The target was ATP synthase subunit delta from Flavobacteriales, possibly a single domain of it: MRSRAAIRYSKAIFQIAEESNSLSNIKGDMDSIISAHESSEDFKKLINNTLINYSDKKEILSIVISKMNEKTNNLIDLLIANKRLSILYDIAHGFNDIYNQENNIARATVVTATPISDKIKNQVLKKIQTLSNKSVEIENIIDETIIGGFILRYENREYNASFSQRLNKLKTKLIQ

The starting binder was a nanobody of 112 residues: EVQLVESGGGLVQAGGSLRLSCVASGITNPLHVLAWYRQPPGNERDWVATIASSSTDYADSVKGRFTVSRDNAKNTLYLQMNSLEPEDTATYYCWDFNRNIWGQGTLVTVSS

Predicted complex (target, then binder):
């Protein structure tokens, strides 16, 4: 499968792409790298050839990737400098694996006092749709201390619709 | 604007140790990927080490002797250099991958 180094770079570049709102641009660059690598034996040989200097490798890659994003450019510069350009194909695939995983399945943890009902499932799915366009897999955790309702945990966010929370809010109003 | 400032360089005997620091200022977004490069006298700038999130990577010439680490609370990148050799003599630079910016460098001289 992919080397440990390729996985590390894929994760780092994906995080940077997320934070800079450039996921689609950088995904486009990764798709171009994959396409070139799969369609051209000469491109494969270029990537793996240690006798070709930095500037020539960079020039050819710039031709392959139309409107190369700055982050992709920095990745290529780093991989040439550390003599790991040969893993560029694996990095691009690793990036797309993460991208596809983020767009196909997201996990949501739903804490309920009893096994989750269809009504609560529908409420959770509708709530997640306001937060994300991902397909969602629900993991139900039973915690009888919440008494009723649910607590939704999704992507480091928590939405508390439990009976315990509603009681606490009522108590606060009555004390004021 | 983001600025990188290296420090900790100096003169050290072969076999000795130094710890370099790179302090980032003007940070508005996390520093995910940072690297150390070095430029030996009269030569081109060579890659030394990268830290990408929680993962580290090293040039073969320094593997086992150098350790890169970071302190996110202080926005500081470190390079611990052990078992120094005269070939390690260079100006050491830190580099921010995301912004493509360099520090001013810190000189390390290893005497035999």

The site lay on two helical stretches of the target, Ala5 to Glu19 and Lys71 to Arg84, where hydrophobic side chains mingled with polar and mostly basic charged ones. The nanobody reached it through its three binding loops, CDR1, CDR2 and CDR3, while its framework residue Trp47 rested on target Ala81 and Asn82. Residues are numbered sequentially along each chain, without an antibody numbering scheme.

All structures, and the effect of every mutation, were inferred from computer predictions rather than measured. Each mutant was made from the running best and compared with it.

## Mutant 1: Asn100→Ala

Asn100 in CDR3 lay against target Asn74. Trimming it to alanine was expected to hurt, so the starting design remained the running best. The mutant could not be placed reliably on the target, but the amide may have provided a useful polar contact that a methyl group could not.

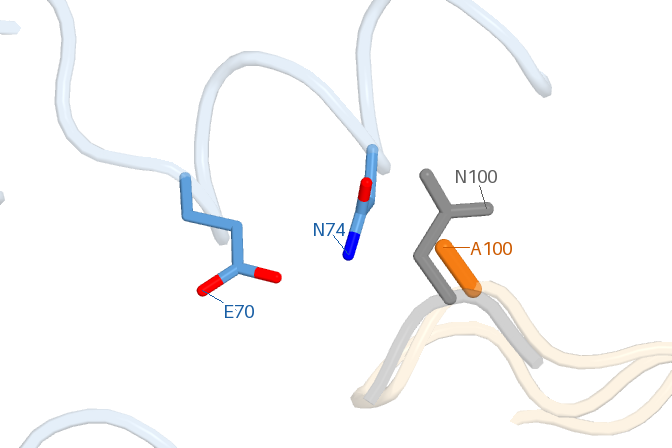
Asn100→Ala near target Glu70 and Asn74, with the old side chain in gray, the new one in orange and target residues in blue. These views use one predicted model apiece and draw its polar contacts as dashes; the description keeps to bonds found in a majority of the models.

## Mutant 2: Trp95→Leu

Leucine replaced the CDR3 tryptophan that covered target Asn74 and Leu78. The mutation was expected to hurt badly and was dropped. No dependable binding arrangement emerged; leucine, although hydrophobic, probably lacked the reach and breadth of the indole ring.

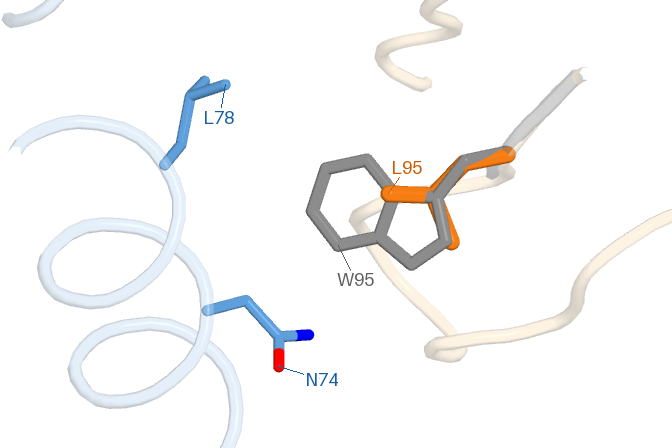
Trp95→Leu, overlaid on the earlier design's pose, with target Asn74 and Leu78.

## Mutant 3: Ser54→Asp

Ser54 in CDR2 had no consistent contact with the target. Aspartate here was expected to help, and this mutant became the running best. Asp54 only grazed target Arg8, so the gain may have come from longer-range attraction between its negative charge and this basic stretch of the target.

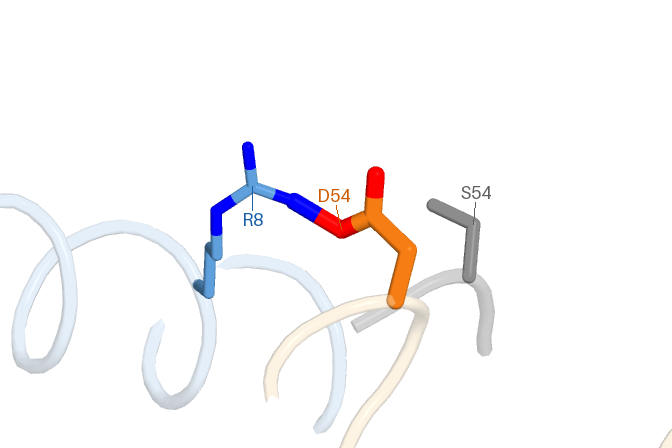
Ser54→Asp beside target Arg8.

## Mutant 4: Asn98→Met

Asn98 in CDR3 touched target Ile16 and hydrogen-bonded to target Lys71 through both backbone and side chain. Methionine was expected to hurt considerably and was not kept. Its contacts were uncertain, but a long, nonpolar side chain plausibly suited the charged surroundings poorly.

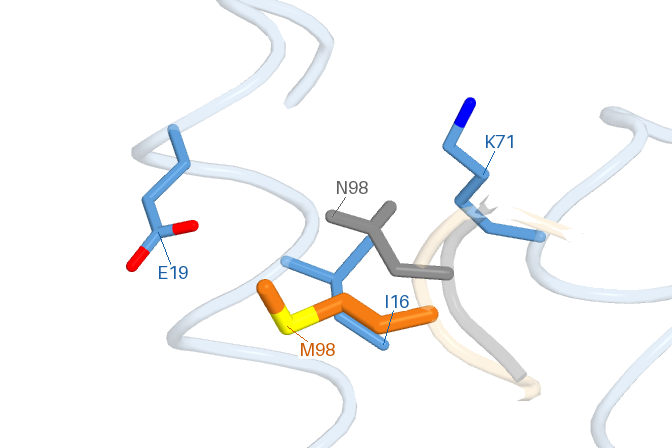
Asn98→Met with target Ile16, Glu19 and Lys71.

## Mutant 5: Phe97→Asn

Phe97 in CDR3 nestled among target Ile13, Ile16, Asn74 and Leu75, with a backbone hydrogen bond to Asn74. Exchanging it for asparagine was expected to hurt severely, and phenylalanine stayed. The prediction gave no trustworthy complex, probably because a small polar amide was a poor filling for a largely hydrophobic pocket.

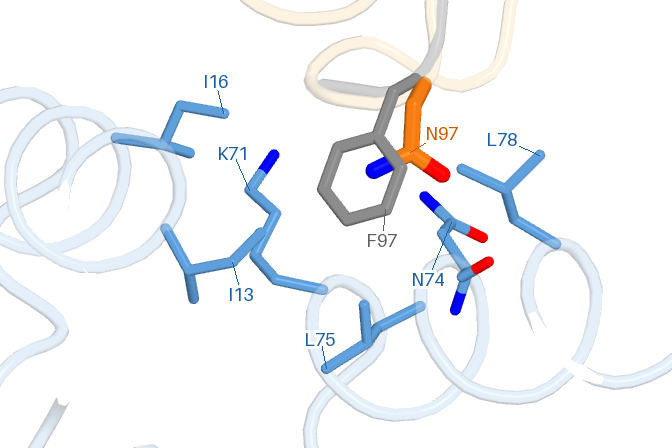
Phe97→Asn, overlaid on the earlier design's pose, among target Ile13, Ile16, Asn74 and Leu75.

## Mutant 6: Asp57→Asn

Asp57 in CDR2 formed a salt bridge with target Arg84. Its neutral counterpart, asparagine, was expected to hurt greatly and was rejected. The mutant's placement was unresolved. Because the two side chains are nearly alike in shape, the lost charge was the likeliest cause.

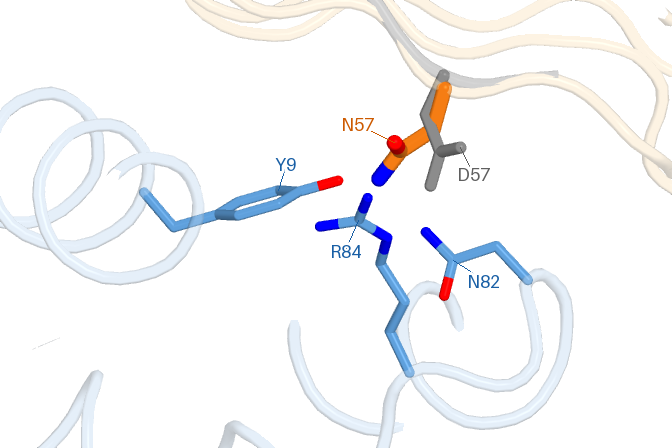
Asp57→Asn, overlaid on the earlier design's pose, with target Tyr9, Asn82 and Arg84.

## Mutant 7: Ser53→Leu

Leucine took the place of Ser53, a CDR2 residue with no stable partner on the target. Expected to help, it was carried forward alongside Asp54.

Leu53 lay against target Arg8, Lys11 and Ala12. Elsewhere, binder His32 gained contact with target Ala12, while binder Asp54 settled against target Arg8 and formed a salt bridge with target Arg4. Arginine and lysine carry their charges on long hydrocarbon stems, which probably offered leucine a nonpolar surface to cover.

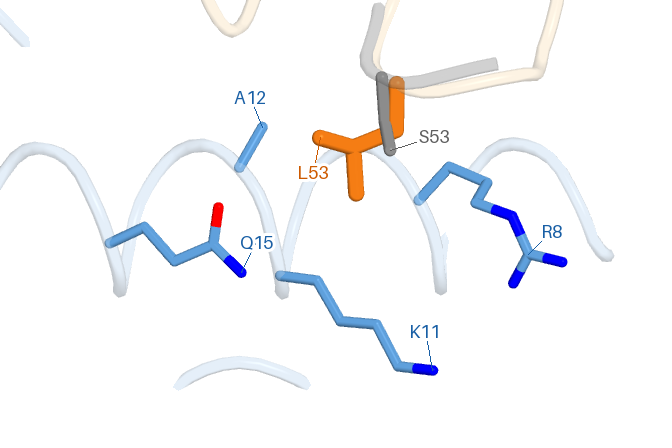
Ser53→Leu with target Arg8, Lys11, Ala12 and Gln15.

## Mutant 8: Leu53→Tyr

The new leucine, resting on target Arg8, Lys11 and Ala12, was next changed to tyrosine. This was expected to hurt substantially, so Leu53 remained. Tyrosine touched the same residues and binder Phe97 gained target Leu78, but binder His32 lost its packing against target Ala12, Ile16 and Glu19. The larger ring may have shifted the way the nanobody sat on the helix.

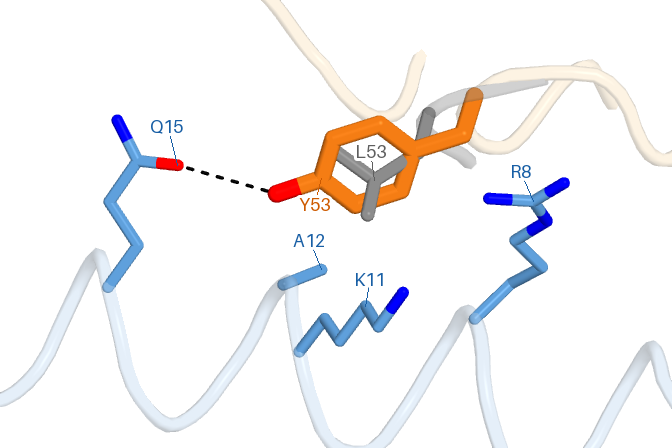
Leu53→Tyr against target Arg8, Lys11, Ala12 and Gln15.

## Mutant 9: His32→Pro

His32 in CDR1 contacted target Ala12, Gln15, Ile16 and Glu19, hydrogen-bonding to Gln15 and Glu19. Proline was expected neither to help nor to hurt, and the running best kept histidine.

Pro32 retained only the Ala12 and Ile16 contacts. Binder Asp57 gained a hydrogen bond to target Tyr9, and binder Trp95 lost touch with target Asn74. Either these changes offset one another, or histidine's hydrogen bonds added little, as often happens where water competes for them.

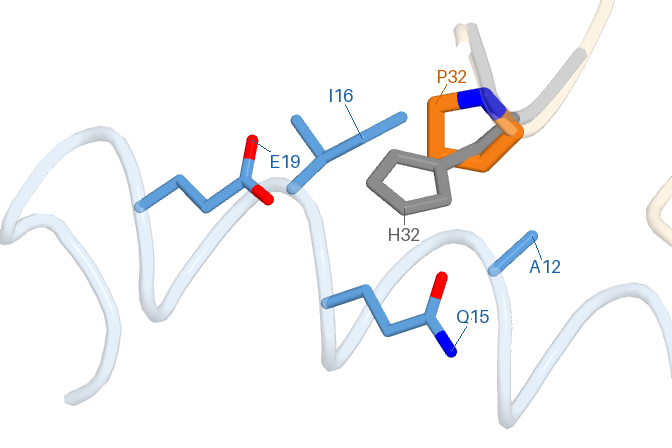
His32→Pro near target Ala12, Gln15, Ile16 and Glu19.

## Mutant 10: Phe97→Leu

Leucine was substituted for the phenylalanine lodged among target Ile13, Ile16, Asn74 and Leu75. The mutation was expected to help greatly, and it joined Leu53 and Asp54 in the running best. Leu97 gave up Ile16 but kept the other contacts, including the backbone hydrogen bond to Asn74. The contacts alone did not explain the gain; perhaps a smaller, branched side chain fitted between the helices with less strain.

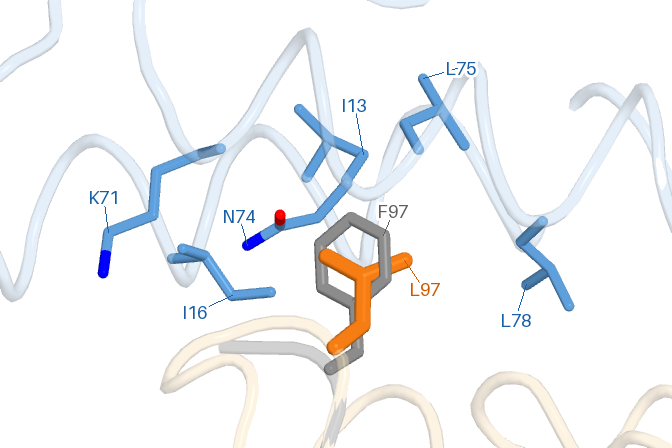
Phe97→Leu among target Ile13, Ile16, Asn74 and Leu75.

## Mutant 11: Asp57→Glu

Binder Asp57, paired with target Arg84, was lengthened to glutamate. Little difference was expected, and aspartate was retained. Glu57 preserved the salt bridge, leaned on target Tyr9 and hydrogen-bonded to target Tyr9 and Asn82. Taken with the asparagine mutant, this suggested that negative charge mattered more than length or extra hydrogen bonds.

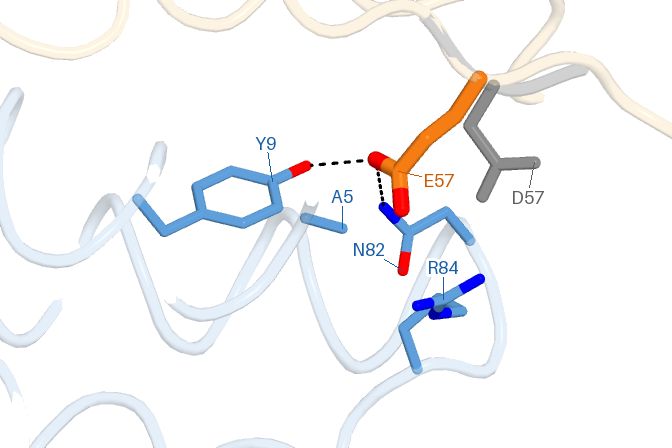
Asp57→Glu with target Ala5, Tyr9, Asn82 and Arg84.

## Mutant 12: Ala52→His

Ala52 in CDR2 sat against target Tyr9. Histidine in its place was expected to hurt and was set aside. His52 instead touched target Ala12 and hydrogen-bonded to target Gln15, while binder His32 lost Ala12 and binder Leu53 lost target Arg8 and Lys11. The ring apparently made its contacts by crowding out those of its neighbors.

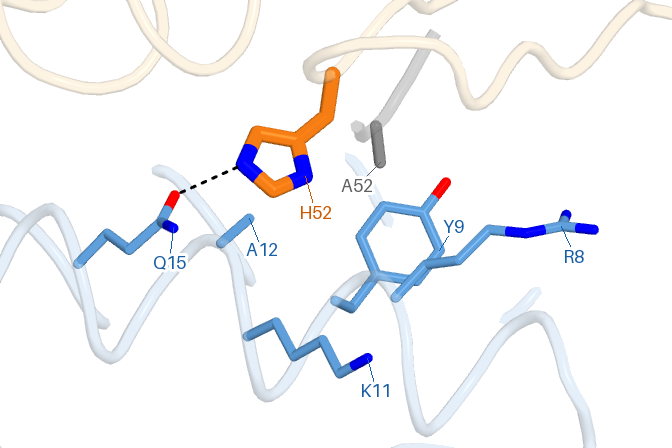
Ala52→His near target Arg8, Tyr9, Lys11, Ala12 and Gln15.

## Mutant 13: Asn98→Ile

Isoleucine replaced binder Asn98, which touched target Ile16 and hydrogen-bonded to target Lys71. It was expected to hurt markedly, leaving the running best unchanged. Ile98 still met Ile16 but made no bonds to Lys71. As with methionine, the loss of polarity beside a charged residue was a plausible cause.

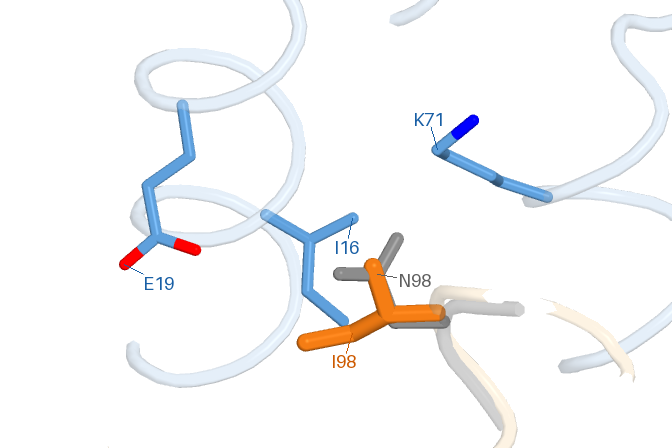
Asn98→Ile with target Ile16, Glu19 and Lys71.

## Mutant 14: Trp95→Phe

Binder Trp95, lying over target Asn74 and Leu78, was changed to phenylalanine. This mutation was expected to hurt a great deal and was discarded. Phe95 made no lasting contact with the target, and binder Leu97 traded target Ile13 for Leu78. With leucine and phenylalanine both falling short at position 95, tryptophan's full size seemed necessary to span the gap.

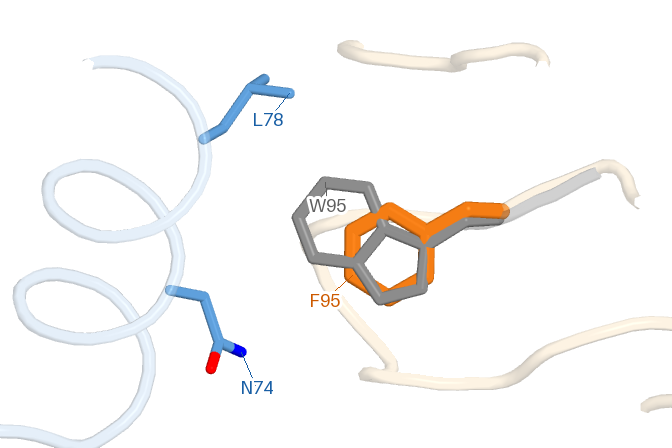
Trp95→Phe beside target Asn74 and Leu78.

## Mutant 15: Leu97→Tyr

Binder Leu97 contacted target Ile13, Asn74 and Leu75. Tyrosine there was expected to hurt sharply, so leucine stayed. Tyr97 kept those contacts and the backbone hydrogen bond, reached target Ile16 and added a hydrogen bond to the backbone of target Lys71. The added contacts did not account for the outcome, which may have reflected the cost of fitting a bulky ring and its hydroxyl into a tight hydrophobic space.

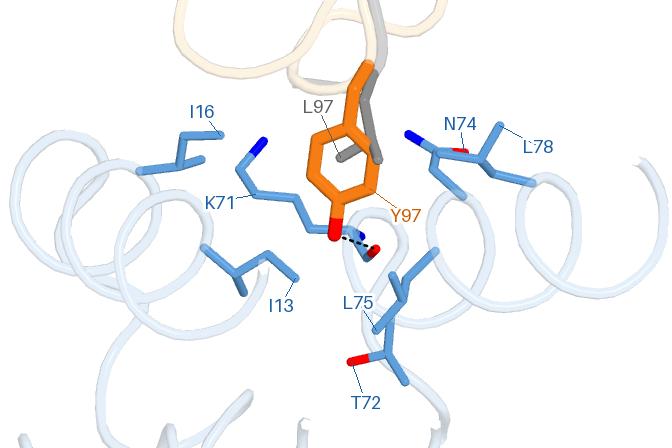
Leu97→Tyr among target Ile13, Ile16, Lys71, Asn74 and Leu75.

## Mutant 16: Asn98→Leu

Binder Asn98, the partner of target Ile16 and Lys71, was mutated to the similarly sized leucine. The exchange was expected to hurt badly and was not adopted. Leu98 touched both residues but formed no hydrogen bonds, which pointed to polarity, more than shape, as the missing property.

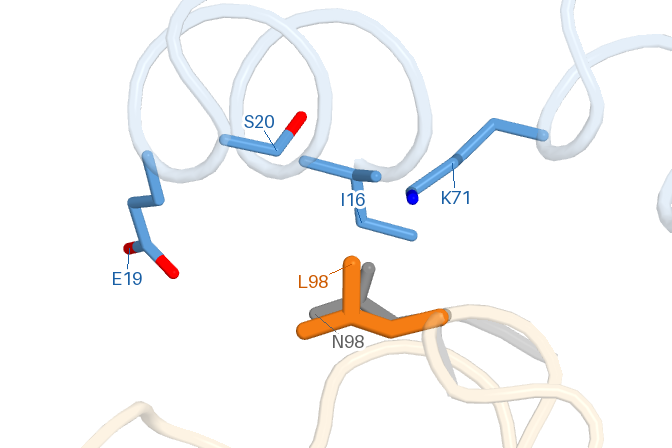
Asn98→Leu near target Ile16, Glu19, Ser20 and Lys71.

## Mutant 17: Asn98→His

Histidine was then tried in place of the same asparagine, beside target Ile16 and Lys71. It was expected to have no appreciable effect, and Asn98 remained. His98 packed against both residues and kept the backbone hydrogen bond to Lys71. A larger side chain thus appeared acceptable if it was polar.

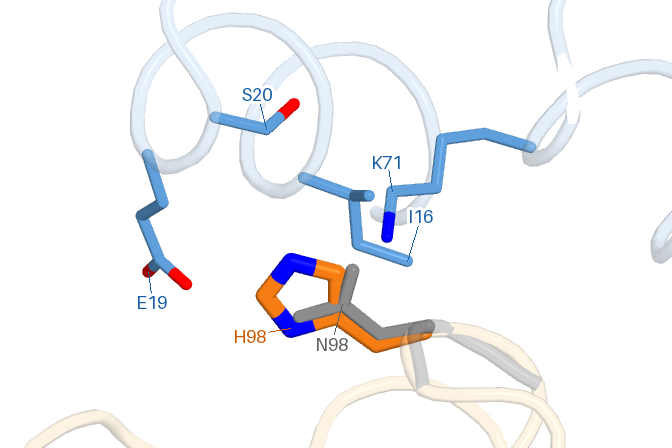
Asn98→His with target Ile16, Glu19, Ser20 and Lys71.

## Mutant 18: Asn98→Glu

Glutamate brought a negative charge to where binder Asn98 touched target Ile16 and bonded to target Lys71. The mutation was expected neither to help nor to hurt, so the running best stood. Glu98 contacted both residues without the hydrogen bonds and lay close to the like-charged target Glu19. Attraction to Lys71 may have balanced that repulsion, and the particular hydrogen bonds seemed dispensable as long as the side chain stayed polar.

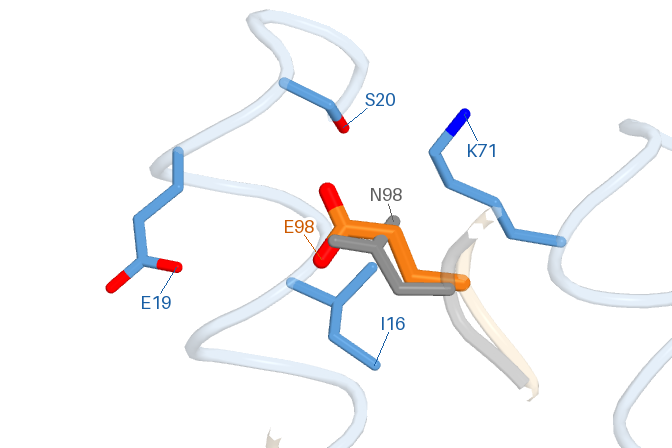
Asn98→Glu beside target Ile16, Glu19, Ser20 and Lys71.

## The final design

The best design carried Ser53→Leu, Ser54→Asp and Phe97→Leu, which together were expected to help greatly relative to the start. Its sequence was: EVQLVESGGGLVQAGGSLRLSCVASGITNPLHVLAWYRQPPGNERDWVATIALDSTDYADSVKGRFTVSRDNAKNTLYLQMNSLEPEDTATYYCWDLNRNIWGQGTLVTVSS

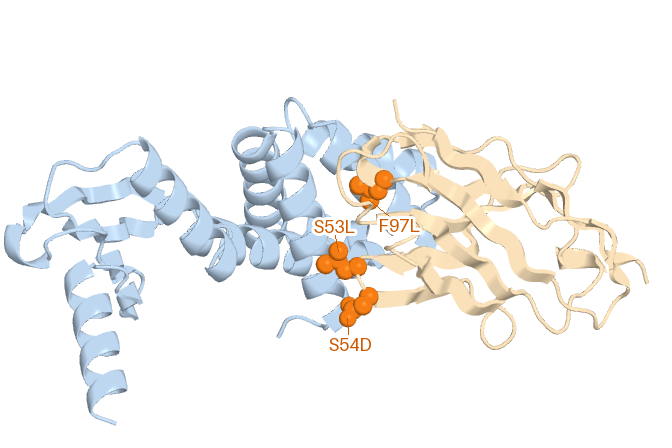
The whole final complex, with the target in pale blue, the binder in pale orange and the mutated side chains as orange spheres.

The final interface was predicted with confidence and depended heavily on CDR3. There the predictions favored tryptophan at binder position 95, covering target Asn74 and Leu78, and a compact hydrophobic leucine at 97, against target Ile13 and Leu75. They favored a polar residue at 98, near target Lys71, and asparagine over alanine at 100.

In CDR2, they favored an acidic residue at 57 for target Arg84, and aspartate at 54, which in the final complex formed a salt bridge with target Arg8. Leucine suited position 53, along target Arg8, Lys11 and Ala12, with a small alanine beside it at 52. Position 32 in CDR1 was more tolerant, accepting histidine or proline against target Ala12 and Ile16.

The predictions argued against shrinking binder residue 95, neutralizing 57, making 98 hydrophobic, putting a polar or aromatic side chain at 97, or adding bulky rings at 52 and 53. Overall, they rewarded matching size, polarity and charge more consistently than they rewarded additional contacts.